Editing a nanobody against an excisionase-family protein

The target is a DNA binding domain-containing protein of the excisionase family, from Bacillota, and the sequence used may be just one domain of it. The site considered here spans several helices and their adjoining loops, mixing nonpolar and charged residues.

Target sequence: MSTTLSSKDAYSLMLKDYPDVMNIDQMCEILGVSTKTGYKLLKNGDVTYIKIGRTYRIPKAHIISYLRVGNEQPSI

Starting nanobody: QVQLVESVGGLVQPGDSLRLSCAASGPVNSNFPAAWFRQVPGKEREFVSHITWRGRTNYADSVEGRFTISRDSAKRTVYLQMNTLAPEDTAAYYCAALDPIKEAGDRPRFYISWGQGTLVTVSS

Nothing here has been made or tested, and all structures and binding effects are predictions. Residues are numbered sequentially along each chain, without an antibody numbering scheme. Every edit is to the binder, and each round builds on the running best. At first that is the starting nanobody, which has no reliable placement on the target.

1. The first round makes T52L and R56E in CDR2 and F110W in CDR3, where the old residues have no known partners. Is this variant predicted to bind more tightly than the running best? No; predicted binding is weaker, and the edits are dropped. They remove a hydroxyl, reverse a charge and enlarge a ring, but with no dependable pose the loss cannot be traced to any of these.

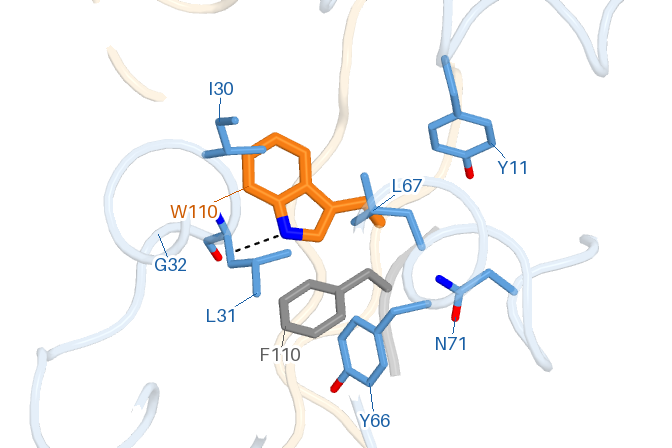
F110W is shown with the old side chain in gray, the new one in orange and target residues, including Leu31, Tyr66 and Leu67, in blue. Each close-up shows one of several predicted models, with close polar atoms joined by dashes; the text goes by what most predictions agree on, which may be fewer bonds.

2. F110M and Y111T replace neighboring CDR3 aromatics, neither with an established contact. Would this variant be preferred over the running best? No; neither is predicted to bind better, so the start stays. A flexible methionine and a small threonine leave the placement just as uncertain.

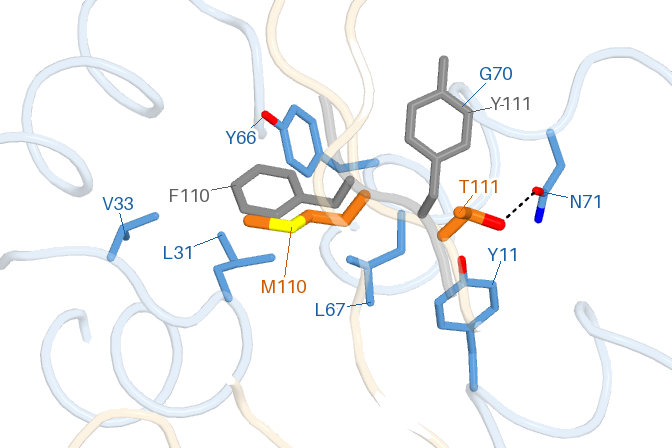
F110M and Y111T are shown with target residues including Tyr11, Leu31, Tyr66 and Asn71.

3. W53N puts a small amide in CDR2, and R107K exchanges one positive side chain for another in CDR3. Neither old residue has a defined partner. What are these edits likely to do to predicted binding? Likely nothing, and they are set aside. The binder still finds no settled position.

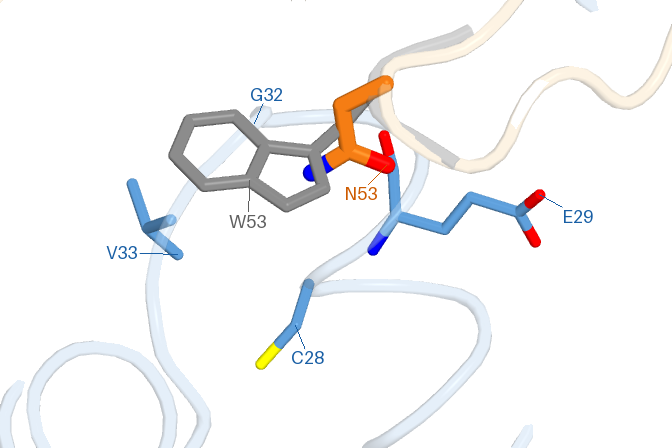
W53N is shown near the target's Cys28, Glu29, Gly32 and Val33.

4. R56P in CDR2 and L98R in CDR3 alter residues with no assigned contacts. How does this variant fare against the running best? It is predicted to fare worse and is discarded. Proline restricts a loop's backbone and arginine is costly to bury, but without a trustworthy pose these are only possible causes.

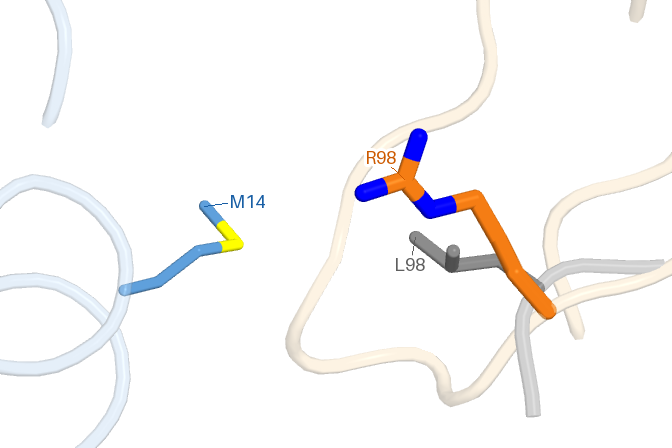
L98R is shown near the target's Met14, with the old binder overlaid on the new pose.

5. W53L in CDR2 and Y111V in CDR3 trade aromatic rings, whose partners are unknown, for smaller aliphatic groups. Is this a worse binder than the running best? Yes, it is predicted to bind worse, and the start remains. No reliable contacts emerge to explain why.

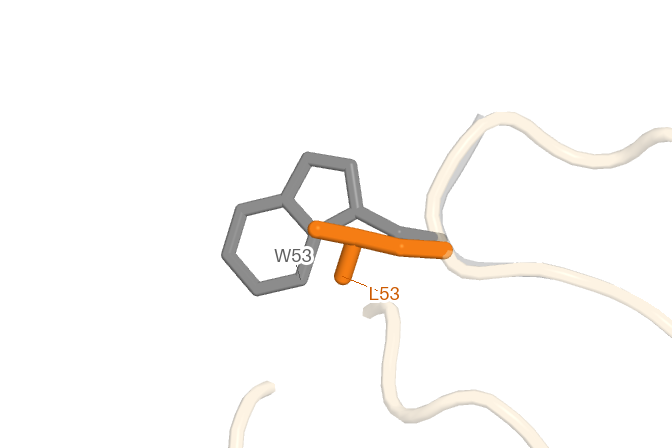
W53L is shown with the old binder overlaid on the new pose and no target residue close enough to draw.

6. Y111N and I112S make part of CDR3 smaller and more polar, again at positions without known contacts. Should we expect tighter binding? No, predicted binding is essentially unchanged, and neither edit is kept. The pose remains unresolved.

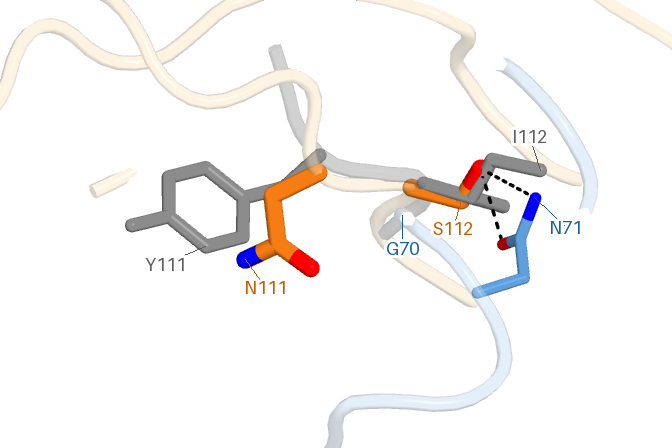
Y111N and I112S are shown near the target's Gly70 and Asn71, with the old binder overlaid on the new pose.

7. R56K and N58L in CDR2 come with Y111F in CDR3, and none of the old residues has a defined partner. Would this variant be preferred for engaging the target? No; the two are predicted to bind about equally, so the start stays. Keeping the charge at 56 and the ring at 111 while making 58 nonpolar does not settle the binder.

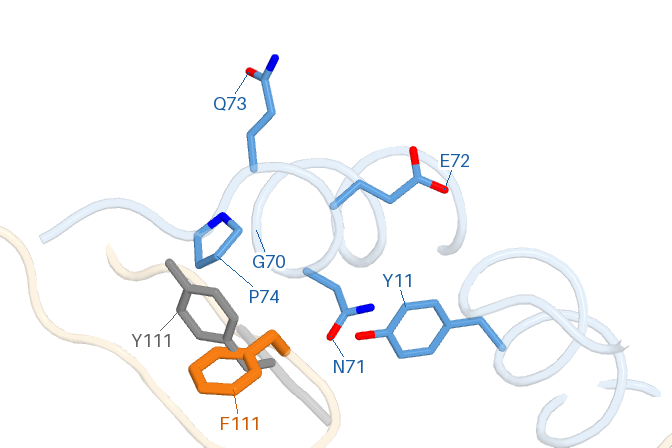
Y111F is shown with target residues including Tyr11, Gly70, Asn71 and Gln73.

8. W53S in CDR2 joins P108I and Y111Q in CDR3, all at positions without established contacts. What are they likely to do to predicted binding? Likely enhance it greatly, and all three are carried forward. A credible pose now appears. The binder's Ser53 hydrogen bonds to the backbone of the target's Glu29, and the backbone of Ile108 bonds to the target's Tyr66, while Gln111 only grazes the target's Tyr11, Gly70 and Asn71. Serine may fit where tryptophan could not, and replacing proline frees a backbone NH and loosens the loop, but the credit belongs to the set.

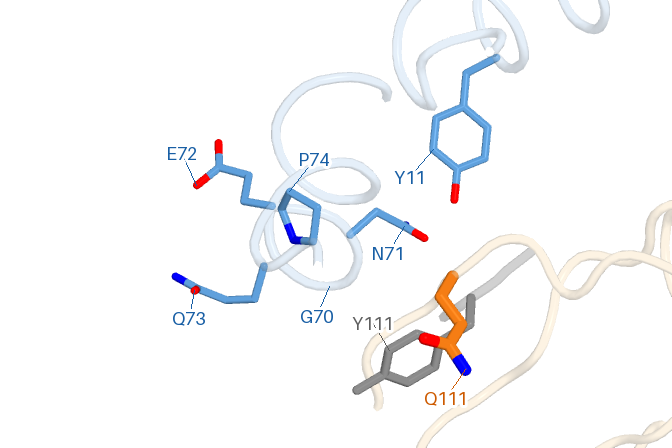
Y111Q is shown with target residues including Tyr11, Gly70 and Asn71.

9. R109G and I112N both alter CDR3. Arg109 only brushes the target's Tyr66, while Ile112 rests against the target's Tyr11 and bonds through its backbone to Asn71. How does the variant compare with the running best? It is predicted to fare worse and is dropped. Gly109 still brushes Tyr66, and Asn112 keeps the backbone bond, leans on Asn71 and hydrogen bonds to Tyr11. Elsewhere the binder's Asn58 and Asp61 gain polar contacts, but its Ala35 leaves the target's Met14, Phe47 leaves Lys16, and Gln39 loses its bond to Thr3. The new polar contacts may not repay the lost packing, and glycine may make the loop too mobile.

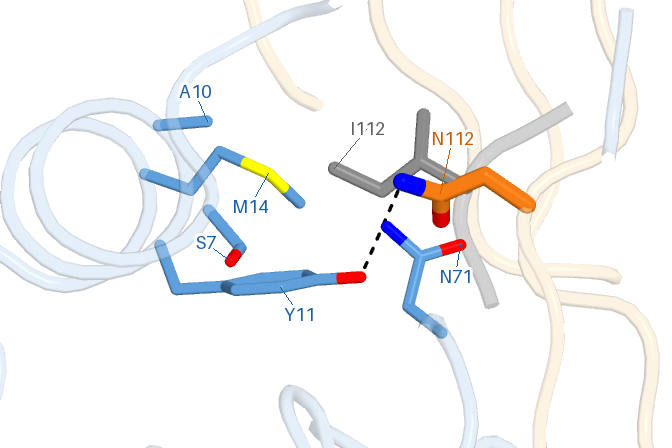
I112N is shown with target residues including Ala10, Tyr11, Met14 and Asn71.

10. S30D changes a CDR1 residue with no lasting target contact. T52S trims a CDR2 residue that lies against the target's Tyr18 and Glu29 and hydrogen bonds to the latter. Is this a worse binder than the running best? No, it is predicted to bind far better, and both edits stay. Ser52 keeps its hold on Glu29 but leaves Tyr18, and the binder's Arg56 gains a bond to the backbone of the target's Asp17. Losing a methyl group may let CDR2 seat more closely. Asp30 makes no steady contact, though an indirect contribution cannot be excluded.

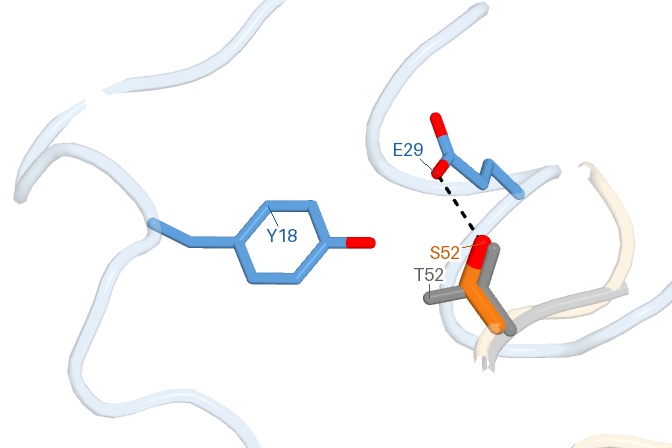
T52S is shown beside the target's Tyr18 and Glu29.

11. H50L replaces a CDR2 histidine that presses on the target's Met14 and hydrogen bonds to its backbone. I108L changes the CDR3 residue whose backbone bonds to the target's Tyr66. Is tighter binding expected? No; predicted binding is much weaker, and the pair is rejected. Leu108 keeps its bond, but Leu50 can only pack. The binder's Asn58 and Tyr59 also lose their bonds to the target's Met14 and Lys16, and Arg109 comes off Gly70. Histidine's polar ring plausibly keeps this stretch of CDR2 aligned, although its edit is not tested alone.

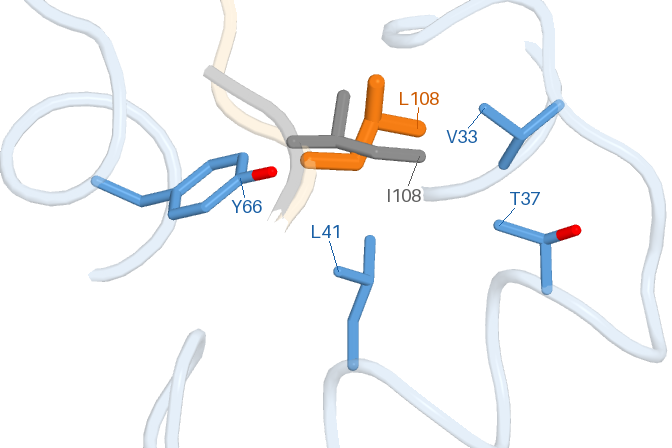
I108L is shown with the target's Val33, Thr37, Leu41 and Tyr66.

12. N29Y alters a CDR1 residue that hydrogen bonds to the backbone of the target's Gly32, and I108M again varies the residue whose backbone holds Tyr66. Would this variant be preferred? No; neither is predicted to bind better, so the running best stands. Tyr29 only skims Gly32, while Met108 keeps the backbone bond and reaches the target's Thr37. A loss and a gain may cancel, or both may matter little.

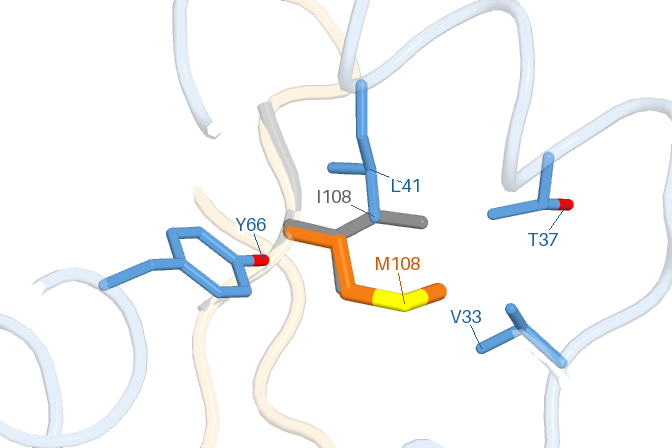
I108M is shown with the target's Val33, Thr37, Leu41 and Tyr66.

13. N29S in CDR1 and S53T in CDR2 change residues that hydrogen bond to the target's backbone, at Gly32 and Glu29 respectively. What is that likely to do to predicted binding? Likely diminish it, and both edits are dropped. Ser29 has no steady contact, and Thr53 lies against Glu29 and Gly32 without the bond. Threonine still has a hydroxyl, so its extra methyl may spoil the geometry, though the shortened residue 29 may share the blame.

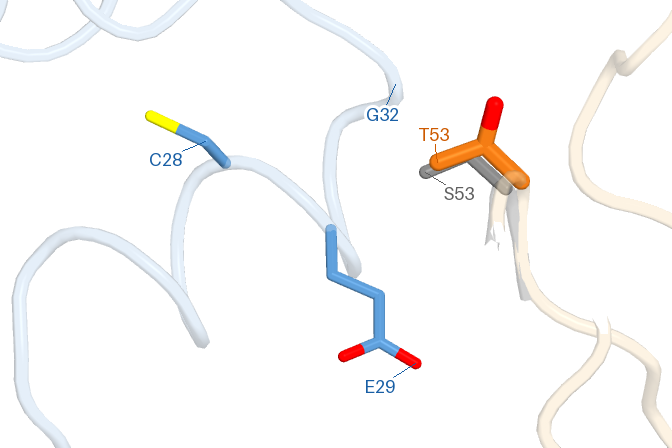
S53T is shown near the target's Cys28, Glu29 and Gly32.

14. R56H and R109N each replace an arginine. In CDR2, Arg56 bonds to the backbone of the target's Asp17 and rests on Tyr18; in CDR3, Arg109 lies against the target's Gly70. How does this variant fare? The prediction is that it fares worse, so the arginines remain. His56 keeps the Tyr18 contact but loses the bond, and Asn109 merely grazes the target's Tyr66 and Val69. Both replacements probably lack the necessary reach.

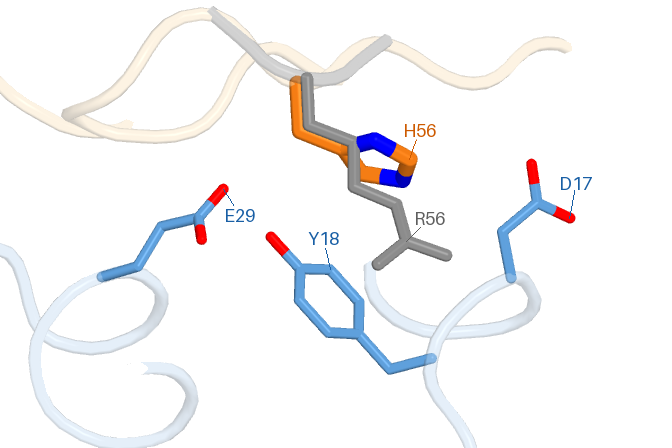
R56H is shown with the target's Asp17, Tyr18 and Glu29.

15. Y59Q in CDR2 comes with L98F and I108T in CDR3. The backbones of Tyr59 and Ile108 bond to the target's Lys16 and Tyr66, and Leu98 nestles among the target's Tyr11, Leu31 and Leu67. Is the result a worse binder? Yes, it is predicted to bind far worse and is discarded. Both backbone bonds survive, while Phe98 keeps Tyr11 and Leu67 but exchanges Leu31 for Met14 and Ile30. The ring may crowd this nonpolar patch, but the contacts do not clearly explain so large a loss.

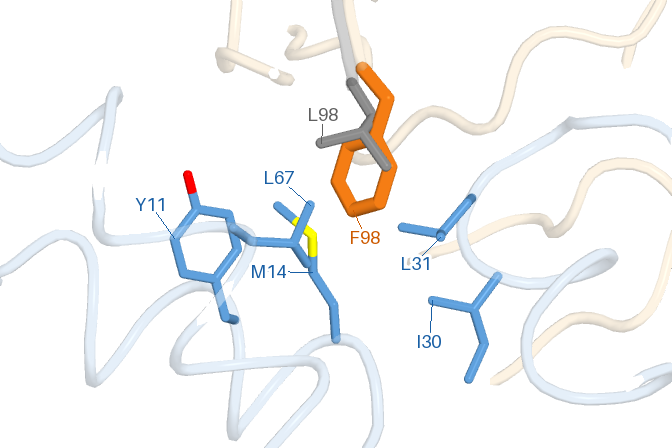
L98F is shown among the target's Tyr11, Met14, Ile30, Leu31 and Leu67.

16. A35T in CDR1 accompanies R54H and R56S in CDR2. Ala35 sits against the target's Met14 and Arg54 against Glu29, while Arg56 engages Asp17 and Tyr18. Is this variant expected to bind more tightly? No; predicted binding is far weaker, and none of the edits is kept. Thr35 still meets Met14 and His54 adds a bond to Glu29, but Ser56 has no lasting contact. The binder's Leu98 now reaches Met14, yet Phe47 and Asn58 lose it, and Tyr59 lets go of the target's Lys16. Crowding at Met14 or the loss of positive charge near the target's acidic residues could displace CDR2.

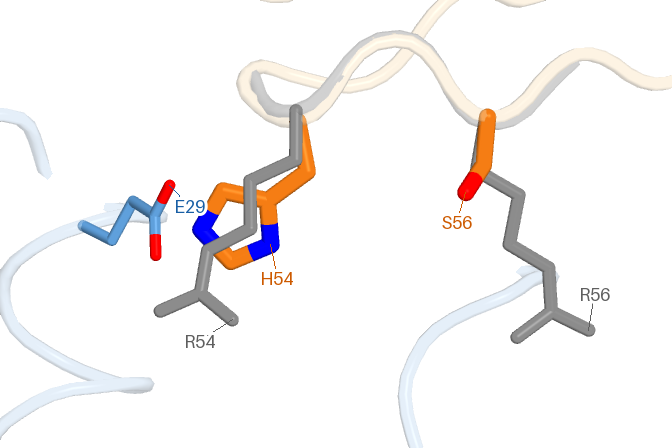
R54H and R56S are shown near the target's Glu29, with the old binder overlaid on the new pose.

17. R54K changes the CDR2 residue lying against the target's Glu29, and I112R the CDR3 residue resting on Tyr11. Would this variant be preferred over the running best? No, the running best is predicted to bind much better and stays. Lys54 keeps its contact. Arg112 touches the target's Leu5 and Tyr11 and forms hydrogen bonds to Tyr11 and Asn71, and the binder's Asp61 gains a salt bridge to Lys16. However, the binder's Ala35, Phe47 and Leu98 come away from Met14, Lys16 and Tyr11, respectively. As in round 9, a polar residue at 112 accompanies lost packing elsewhere, which suggests a poorer overall fit.

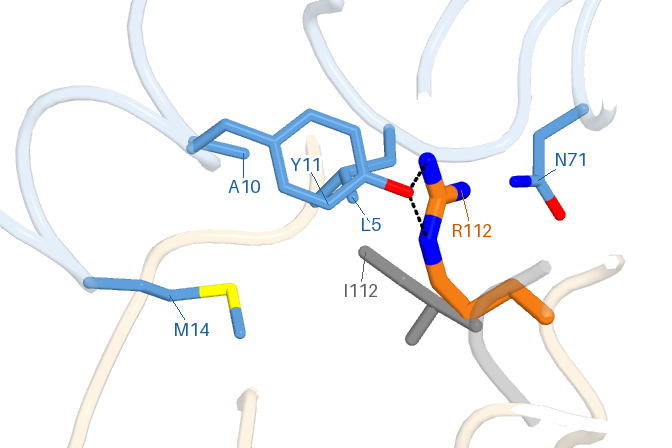
I112R is shown with target residues including Leu5, Tyr11, Met14 and Asn71.

18. Y59E in CDR2 joins A96V and R107H in CDR3. Tyr59 bonds through its backbone to the target's Lys16, Ala96 lightly touches Met14, and Arg107 forms a salt bridge with Asp46. What are these edits likely to do to predicted binding? Likely diminish it sharply, and they are dropped. Glu59 only grazes Lys16 despite their opposite charges, and Val96 makes no steady contact. His107 touches and hydrogen bonds to Asp46, but histidine is mostly uncharged at neutral pH. Losing the salt bridge and the backbone bond together may account for the decline.

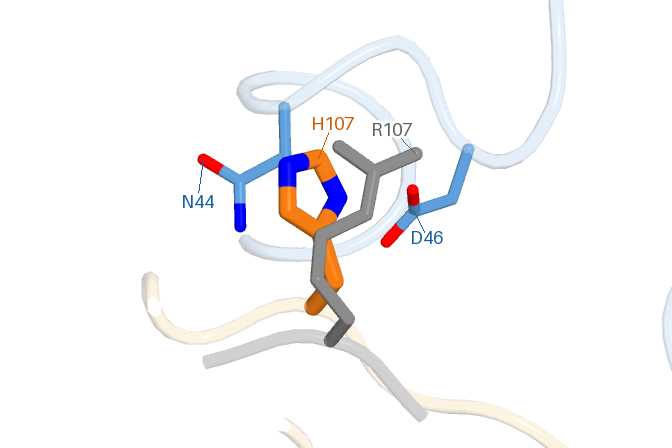
R107H is shown near the target's Asn44 and Asp46.

19. I101Y and I112L both alter CDR3, where Ile101 has no lasting contact and Ile112 rests on the target's Tyr11. How does this variant fare against the running best? It is predicted to fare better, and both edits are kept. Tyr101 hydrogen bonds to the backbone of the target's Gly70 and lies against Gln73 and Ser75. Leu112 touches Met14 as well as Tyr11, and the binder's Arg109 gains a salt bridge to the target's Asp46. Tyrosine appears to extend the interface and leucine to fill it better, though their shares cannot be separated.

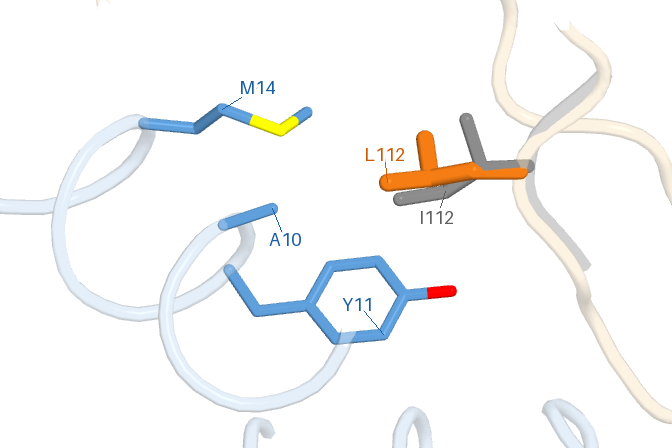
I112L is shown beside the target's Ala10, Tyr11 and Met14.

The round 19 design is the overall best, carrying S30D, T52S, W53S, I101Y, P108I, Y111Q and I112L. It has a confidently modelled interface and is predicted to bind far better than the start.

Final nanobody: QVQLVESVGGLVQPGDSLRLSCAASGPVNDNFPAAWFRQVPGKEREFVSHISSRGRTNYADSVEGRFTISRDSAKRTVYLQMNTLAPEDTAAYYCAALDPYKEAGDRIRFQLSWGQGTLVTVSS

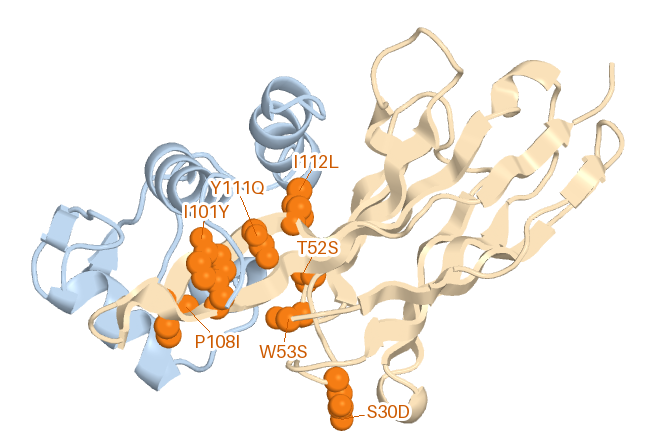
The whole final complex is shown with the target in pale blue, the binder in pale orange and side chains that differ from the start as orange spheres.

So what does this target want from a binder? The predictions favor nonpolar side chains over its Tyr11, Met14, Leu31 and Leu67. In the final design these are the binder's Ala35, Leu98, Phe110 and Leu112, along with the framework's Phe37 and Phe47.

Around that core, the predictions favor precisely placed hydrogen bonds, many of them to the target's backbone. The binder's His50, Asn58 and Tyr59 hold Met14 and Lys16, small serines at 52 and 53 meet Glu29, and Tyr101 reaches Gly70. Long, positive arginines suit 56, beside the target's Asp17, and 107 and 109, facing Asp46. Position 108 bonds to the target's Tyr66 through its backbone with every replacement for proline tried.

Since edits always come in groups, the cautions are inferences. The predictions lean against extra bulk at binder positions 35, 52, 53 and 98, a purely nonpolar residue at 50, a polar one at 112, and shorter substitutes for those arginines. They also disfavor variants that gain polar contacts while giving up packing around the target's Tyr11 and Met14.